# A nanobody against a Robinsoniella DNA ligase

The surface this nanobody covers runs across strands bearing exposed tyrosines, a helix carrying a lysine, and neighbouring loops. It belongs to an ATP-dependent DNA ligase from Robinsoniella, shown here as what may be a single domain. All structures and binding outcomes come from computational prediction, not from experiment.

Target: MANEEYIVTGYIYKVRNIYSLVLGRYRNGRLLYKGHITLGVSAGVIKTLVPTGRNPFSILPKGNENAIWVAHQVCTVEYIPNTKGAMRQPVFKGMRLDVYPEEVEE

Starting nanobody: EVQLVESGGGLVQAGESLRLSCAASGSIISDSIAGWYRQPPGKQREGVAAIFSDDVTNYAESVKGRFAISKANAKNTVYLQMNSLRPEDTAVYYCKVVTPTKNYWGQGTQVTVSS

This is the structural model for those sequences.
Amino acid sequence: MANEEYIVTGYIYKVRNIYSLVLGRYRNGRLLYKGHITLGVSAGVIKTLVPTGRNPFSILPKGNENAIWVAHQVCTVEYIPNTKGAMRQPVFKGMRLDVYPEEVEE
Amino acid sequence: EVQLVESGGGLVQAGESLRLSCAASGSIISDSIAGWYRQPPGKQREGVAAIFSDDVTNYAESVKGRFAISKANAKNTVYLQMNSLRPEDTAVYYCKVVTPTKNYWGQGTQVTVSS
């Protein structure tokens, strides 16, 4: 199991109080889209997020047309490492208030 | 197609109150996340307040304690009570309603706070 830090940039309201977080990481000062995570995300976490109303990515990533963009925070994701580039079975493990979003790099 | 119409904006003096309303043309408020955003002159739009389907609320730090978001599901309406207004609250205020399938925006209502 790997535990990695990701930037929470927004969320998506899926159905019946089910939410996904929109993840990102920096590379050379540019914010990269890192997909969604749903498992382990509670409504309680969502309700702590402060909306900004502004897409932080240079191009709106596909599948995020209904995203609610938020002030950036950091979370931990647990996943099964696989061949390079993909997270298998990612699970949200909690917010990291002790980590600045600008420090979360590829 | 659902439309959102804001009302209640206007010109007031610092320290006064205003109440904004956002009426939805369909029954979407009860299953939604509703919110208010504002765009001050020459600045980017910013979030002000949100209310979830179970009535939990959150607020931007700059308005906490002065503004209150509420809703009336039976009237398909979201409200923003703005107390102790300051000149820096001057902005166009937008209502937003988020459902699992679509986000809706109002066209905005101007609030101007003079000293």

Numbering runs sequentially along each chain, without an antibody scheme. Every swap is in the nanobody, and each mutant is compared with the baseline, the best design so far.

## Ser32Arg/Ile33Thr

Q: In CDR1, Ser32 grazes target Tyr13, and Ile33 packs on Tyr11 and Tyr13. How would you characterise the impact of Ser32Arg/Ile33Thr on the bound state?

A: It is predicted to be greatly destabilised, with no reliable pose. Threonine may be too polar for the tyrosines, or arginine too bulky.

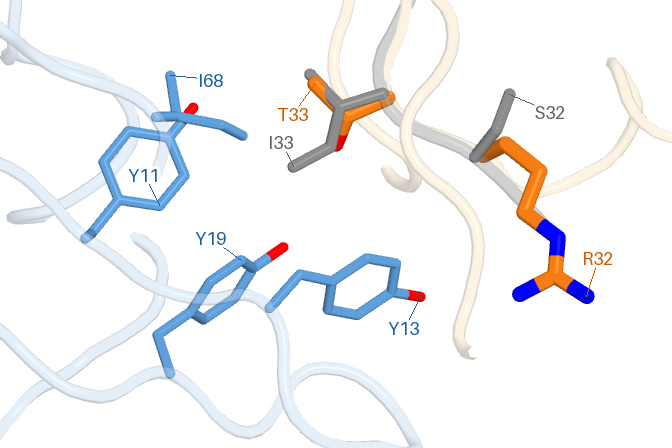
Ser32Arg/Ile33Thr overlaid on the baseline pose near target Tyr11 and Tyr13, with old side chains gray, new ones orange and target residues blue. Each close-up shows one of several predicted models, with close polar atoms joined by dashes; only those that persist from model to model count as bonds in the text.

## Ser32Ala/Val56Asp

Q: Ser32 brushes target Tyr13, while Val56 in CDR2 rests against Lys47. Is binding lower or higher after Ser32Ala/Val56Asp?

A: Predicted binding is much higher, and this mutant becomes the baseline. Ala32 still only brushes Tyr13. Asp56 keeps the packing and adds a salt bridge to Lys47, which already pairs with the nanobody's Asp54. That extra charge pairing is the likely reason, though neither swap is tested alone.

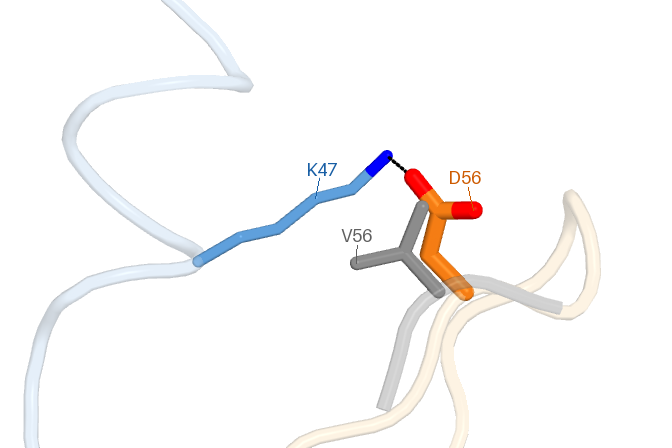
Val56Asp beside target Lys47.

## Ile33Leu/Asp54Thr

Q: Ile33 now packs on target Tyr13 and Tyr19, and Asp54 in CDR2 forms a salt bridge with Lys47. Would Ile33Leu/Asp54Thr make a stronger or weaker binder?

A: A far weaker one is predicted, without a dependable pose. Threonine cannot supply the charge, and leucine's different branching may fit the tyrosines poorly.

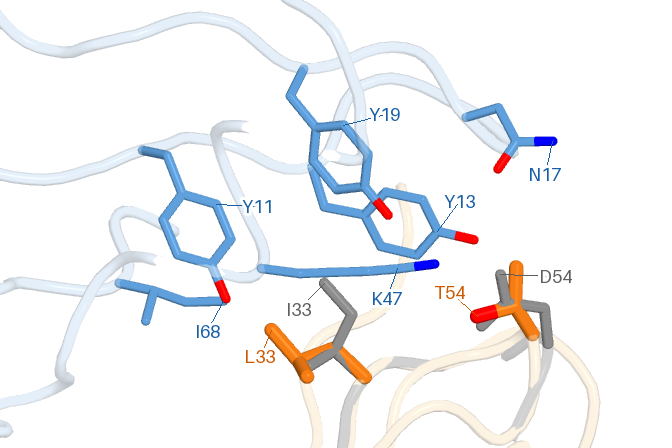
Ile33Leu/Asp54Thr overlaid on the baseline pose near target Tyr13, Tyr19 and Lys47.

## Phe52Ile/Thr99Val

Q: Phe52 in CDR2 lies against target Ile46 and Lys47, and Thr99 in CDR3 skims Tyr13. What does Phe52Ile/Thr99Val do to the bound state?

A: The modelled complex is severely destabilised and has no clear pose. Isoleucine is hydrophobic, but may not replace the broad ring against the helix. Valine could also contribute.

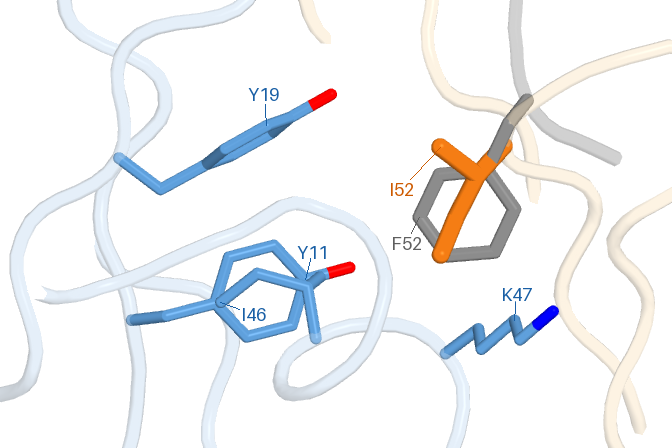
Phe52Ile near target Ile46 and Lys47.

## Asp54Ser/Asp56Asn

Q: Both aspartates form salt bridges with target Lys47, and Asp56 also packs on it. Is binding lower or higher after Asp54Ser/Asp56Asn?

A: Much lower, by prediction, with no convincing pose. Serine and asparagine can hydrogen-bond but are neutral, so the lysine probably misses its charged partners.

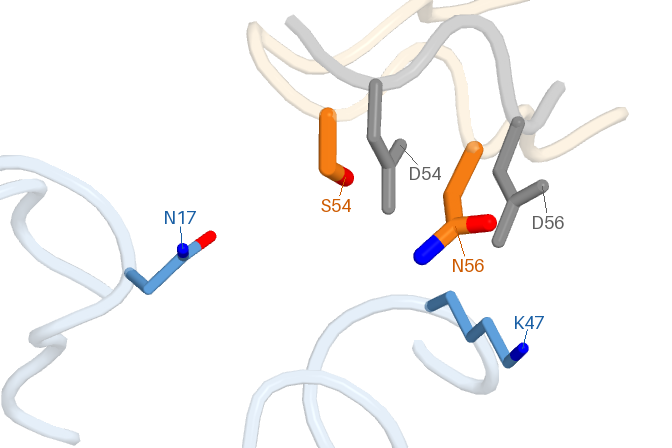
Asp54Ser/Asp56Asn near target Asn17 and Lys47.

## Ser53Ala/Pro100Lys

Q: Ser53 in CDR2 lightly touches target Tyr13 and Arg16, and Pro100 in CDR3 packs on Tyr13 and Lys14. Would you call Ser53Ala/Pro100Lys a stronger or weaker binder?

A: Neither; predicted binding is comparable, and the baseline stays. Ala53 grazes Tyr13, Lys100 packs on Tyr13 and Val15, and the nanobody's Asn103 gains a hydrogen bond to Asn66. Lysine's long carbon chain may stand in for the proline ring.

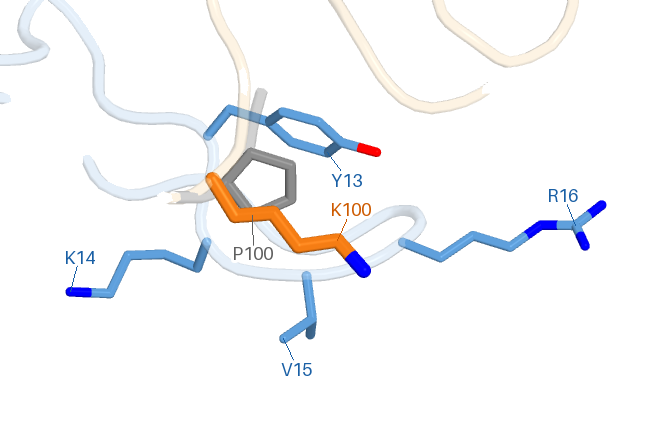
Pro100Lys near target Tyr13, Lys14 and Val15.

## Phe52Gly/Val98Pro

Q: Phe52 covers target Ile46 and Lys47, while Val98 in CDR3 packs on Ile68. How does Phe52Gly/Val98Pro affect the bound state?

A: It is heavily destabilised in the prediction, and no firm pose emerges. Glycine removes the ring altogether, and proline may distort the base of CDR3.

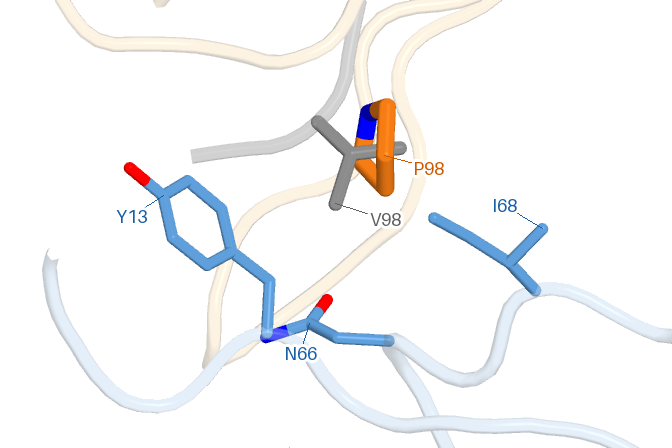
Val98Pro overlaid on the baseline pose near target Asn66 and Ile68.

## Asp31Trp/Ile33Phe

Q: Asp31 in CDR1 makes a backbone hydrogen bond to target Tyr13 and a salt bridge with Arg16. Ile33 packs on Tyr13 and Tyr19. Is binding lower or higher after Asp31Trp/Ile33Phe?

A: Computed binding is far lower, with the pose uncertain. Aromatic rings can stack on tyrosines, but these two may lack room, and the salt bridge is forfeited.

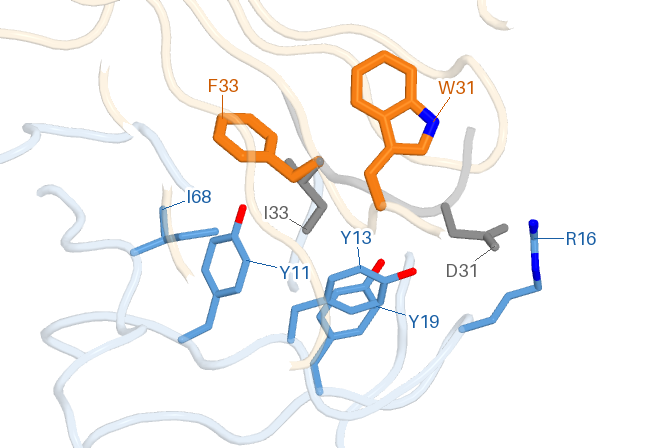
Asp31Trp/Ile33Phe overlaid on the baseline pose near target Tyr13, Arg16 and Tyr19.

## Lys96Ser/Asn103Asp

Q: In CDR3, Lys96 skims target Ala67 and Ile68, and Asn103 has a backbone hydrogen bond with Asn66. Would Lys96Ser/Asn103Asp make a stronger or weaker binder?

A: A stronger one is predicted, and it becomes the baseline. Ser96 has no persistent target contact, and Asp103 packs on Asn66.

Elsewhere, packing appears between Asp31 and target Tyr13, Ile33 and target Ile68, and Val98 and target Asn66. Asp31 loses its backbone hydrogen bond and salt bridge, and Thr101 loses its backbone hydrogen bond to Asn66. Trimming the lysine may let the loops settle closer, but the contacts do not single out either swap.

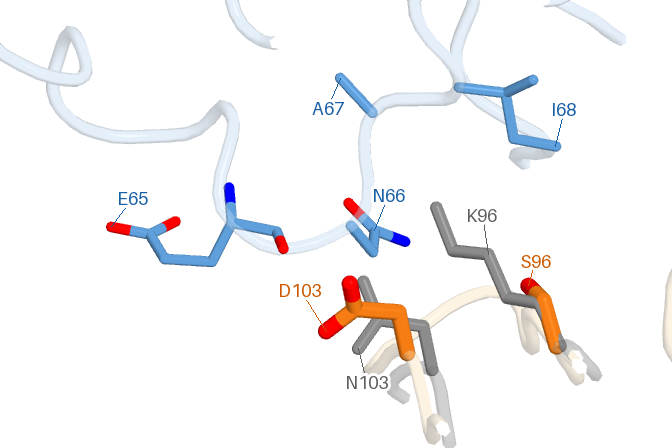
Lys96Ser/Asn103Asp near target Asn66, Ala67 and Ile68.

## Ala32Ser/Phe52His

Q: Ala32 grazes target Tyr13, and Phe52 sits on Ile46 and Lys47. What is the impact of Ala32Ser/Phe52His on the bound state?

A: The predicted complex is greatly destabilised and lacks a reliable pose. The starting design docks with Ser32, so suspicion falls on histidine, whose smaller, more polar ring may suit this patch poorly.

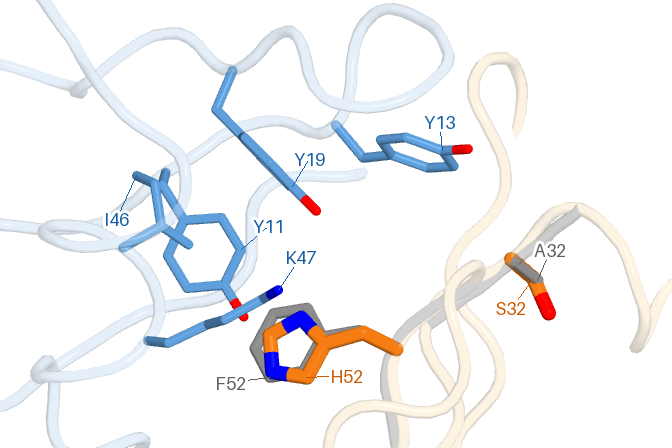
Ala32Ser/Phe52His overlaid on the baseline pose near target Tyr13, Ile46 and Lys47.

## Ala32Ile/Asp54Tyr

Q: Ala32 has only a light contact with target Tyr13, while Asp54 pairs with Lys47. Is binding lower or higher after Ala32Ile/Asp54Tyr?

A: It is expected to be much lower, with no settled pose. Losing the charge at 54 is again a plausible cause, although isoleucine may also crowd CDR1.

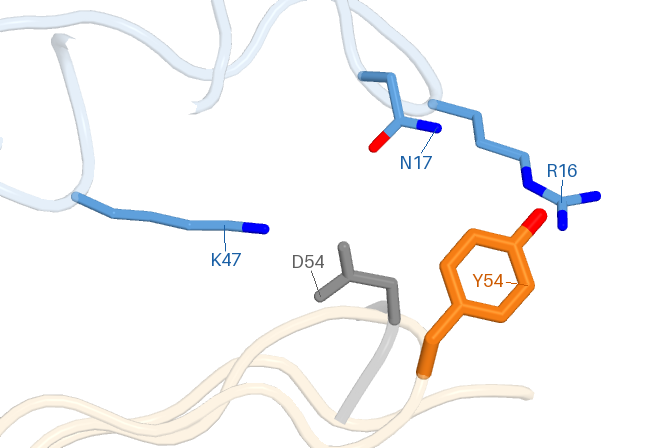
Asp54Tyr overlaid on the baseline pose near target Arg16, Asn17 and Lys47.

## Asp31Tyr/Ile33Tyr

Q: Asp31 now hydrogen-bonds to and packs on target Tyr13, and Ile33 packs on Tyr11, Tyr13 and Ile68. Is Asp31Tyr/Ile33Tyr a stronger or weaker binder?

A: Far weaker, as modelled, and without a trustworthy pose. As with Asp31Trp/Ile33Phe, two large rings probably overfill the space.

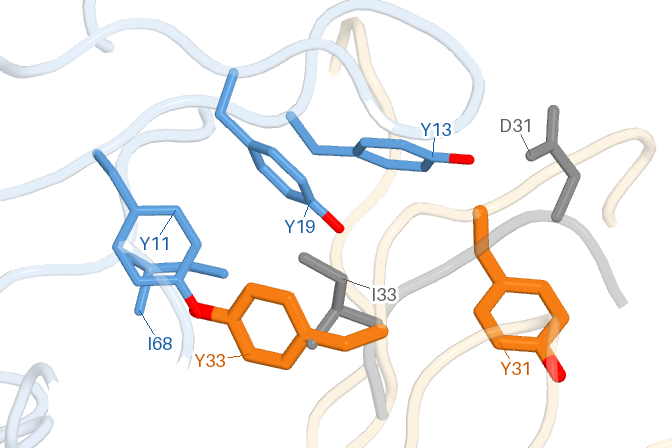
Asp31Tyr/Ile33Tyr overlaid on the baseline pose near target Tyr11, Tyr13 and Ile68.

## Ile33Val/Pro100Tyr

Q: Ile33 touches target Tyr11, Tyr13 and Ile68. Pro100 packs on Tyr13 and Lys14, and its backbone hydrogen-bonds to Asn66. How does Ile33Val/Pro100Tyr affect the bound state?

A: Its predicted stability is essentially unaltered, so the baseline stays. Val33 keeps Tyr13 and Ile68 but loses Tyr11. Tyr100 keeps Lys14 and the backbone bond but loses Tyr13, and Asp103 stops packing on Asn66. Valine is compact, nonpolar and branched next to the backbone like isoleucine, a combination that the other replacements at 33 lack.

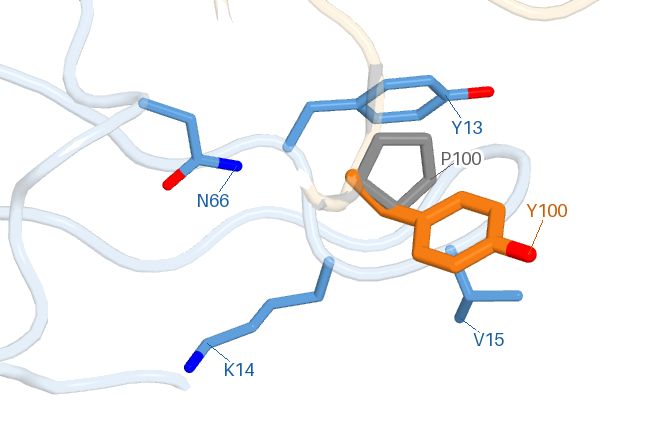
Pro100Tyr near target Tyr13, Lys14 and Asn66.

## Pro100Tyr/Thr101Ser

Q: Pro100 contacts target Tyr13, Lys14 and Asn66, and its neighbour Thr101 brushes Asn66. Is binding lower or higher after Pro100Tyr/Thr101Ser?

A: Neither; computed binding is about the same, and the swaps are not kept. Tyr100 retains proline's contacts and adds Val15, while Ser101 still brushes Asn66. Asp31 trades its packing on Tyr13 for a salt bridge with Arg16, and Asp103 loses its packing on Asn66. The tip of CDR3 seems to have room for varied side chains.

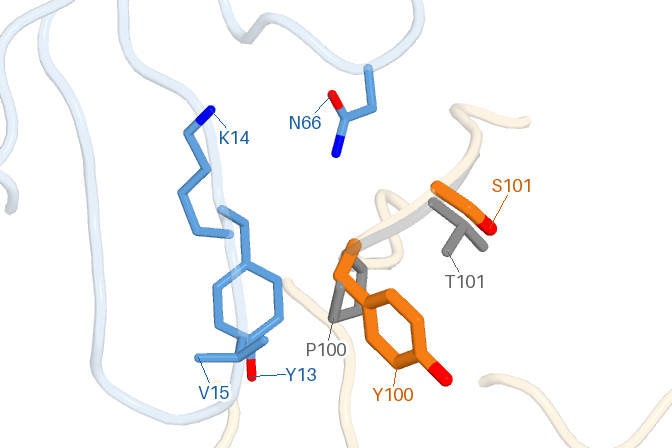
Pro100Tyr/Thr101Ser near target Tyr13, Lys14, Val15 and Asn66.

## Ile33Glu/Val98Ile

Q: Ile33 packs on target Tyr11, Tyr13 and Ile68, and Val98 on Asn66 and Ile68. Would Ile33Glu/Val98Ile make a stronger or weaker binder?

A: The prediction is a much weaker one, with no clear pose. Burying glutamate's charge among these side chains is probably costly, and it hides whatever Ile98 does.

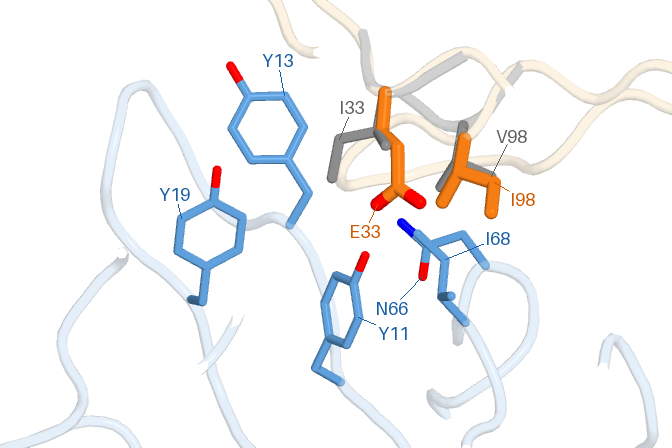
Ile33Glu/Val98Ile overlaid on the baseline pose near target Tyr11, Tyr13, Asn66 and Ile68.

## Asp54Ser/Asn58His

Q: Asp54 pairs with target Lys47, and Asn58 in CDR2 hydrogen-bonds to that lysine's backbone. What does Asp54Ser/Asn58His do to the bound state?

A: It is predicted to be sharply destabilised, with no dependable pose. Asp56 alone may not compensate for the missing charge, and histidine may disrupt the backbone bond.

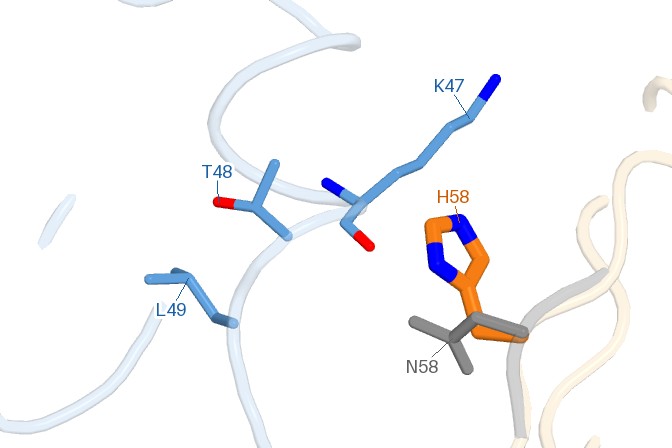
Asn58His overlaid on the baseline pose near target Lys47, Thr48 and Leu49.

## The resulting design

The best design carries Ser32Ala/Val56Asp/Lys96Ser/Asn103Asp. It is predicted to bind far better than the start, with a confidently modelled interface.

Final nanobody: EVQLVESGGGLVQAGESLRLSCAASGSIISDAIAGWYRQPPGKQREGVAAIFSDDDTNYAESVKGRFAISKANAKNTVYLQMNSLRPEDTAVYYCSVVTPTKDYWGQGTQVTVSS

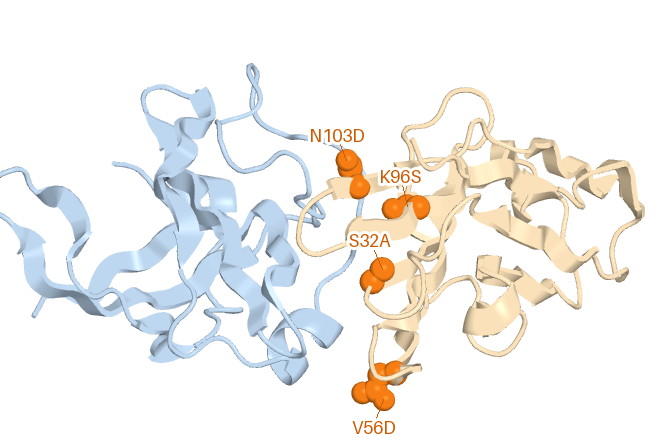
The whole final complex, with the target pale blue, the nanobody pale orange and the changed side chains as orange spheres.

## What this target wants

Because the swaps come in pairs, preferences at single positions are inferences.

At target Lys47, the predictions favor acidic partners at nanobody positions 54 and 56, with Phe52 covering Ile46 and Lys47 and Asn58 bonding to the backbone. Against target Tyr11, Tyr13 and Ile68, they favor isoleucine or valine at 33, with Asp31 beside Tyr13 and a small residue at 32.

Near target Asn66 and Ile68, the favored combination is Ser96, Val98 and Asp103, while position 100 accepts proline, lysine or tyrosine. Framework residues Tyr37, Gln44, Arg45 and Gly47 hold the target loop from Pro51 to Arg54, though no swap tests them.

The predictions argue against removing the charge at 54, replacing Phe52 with smaller or more polar residues, putting leucine or a polar group at 33, and loading 31 and 33 with aromatic rings.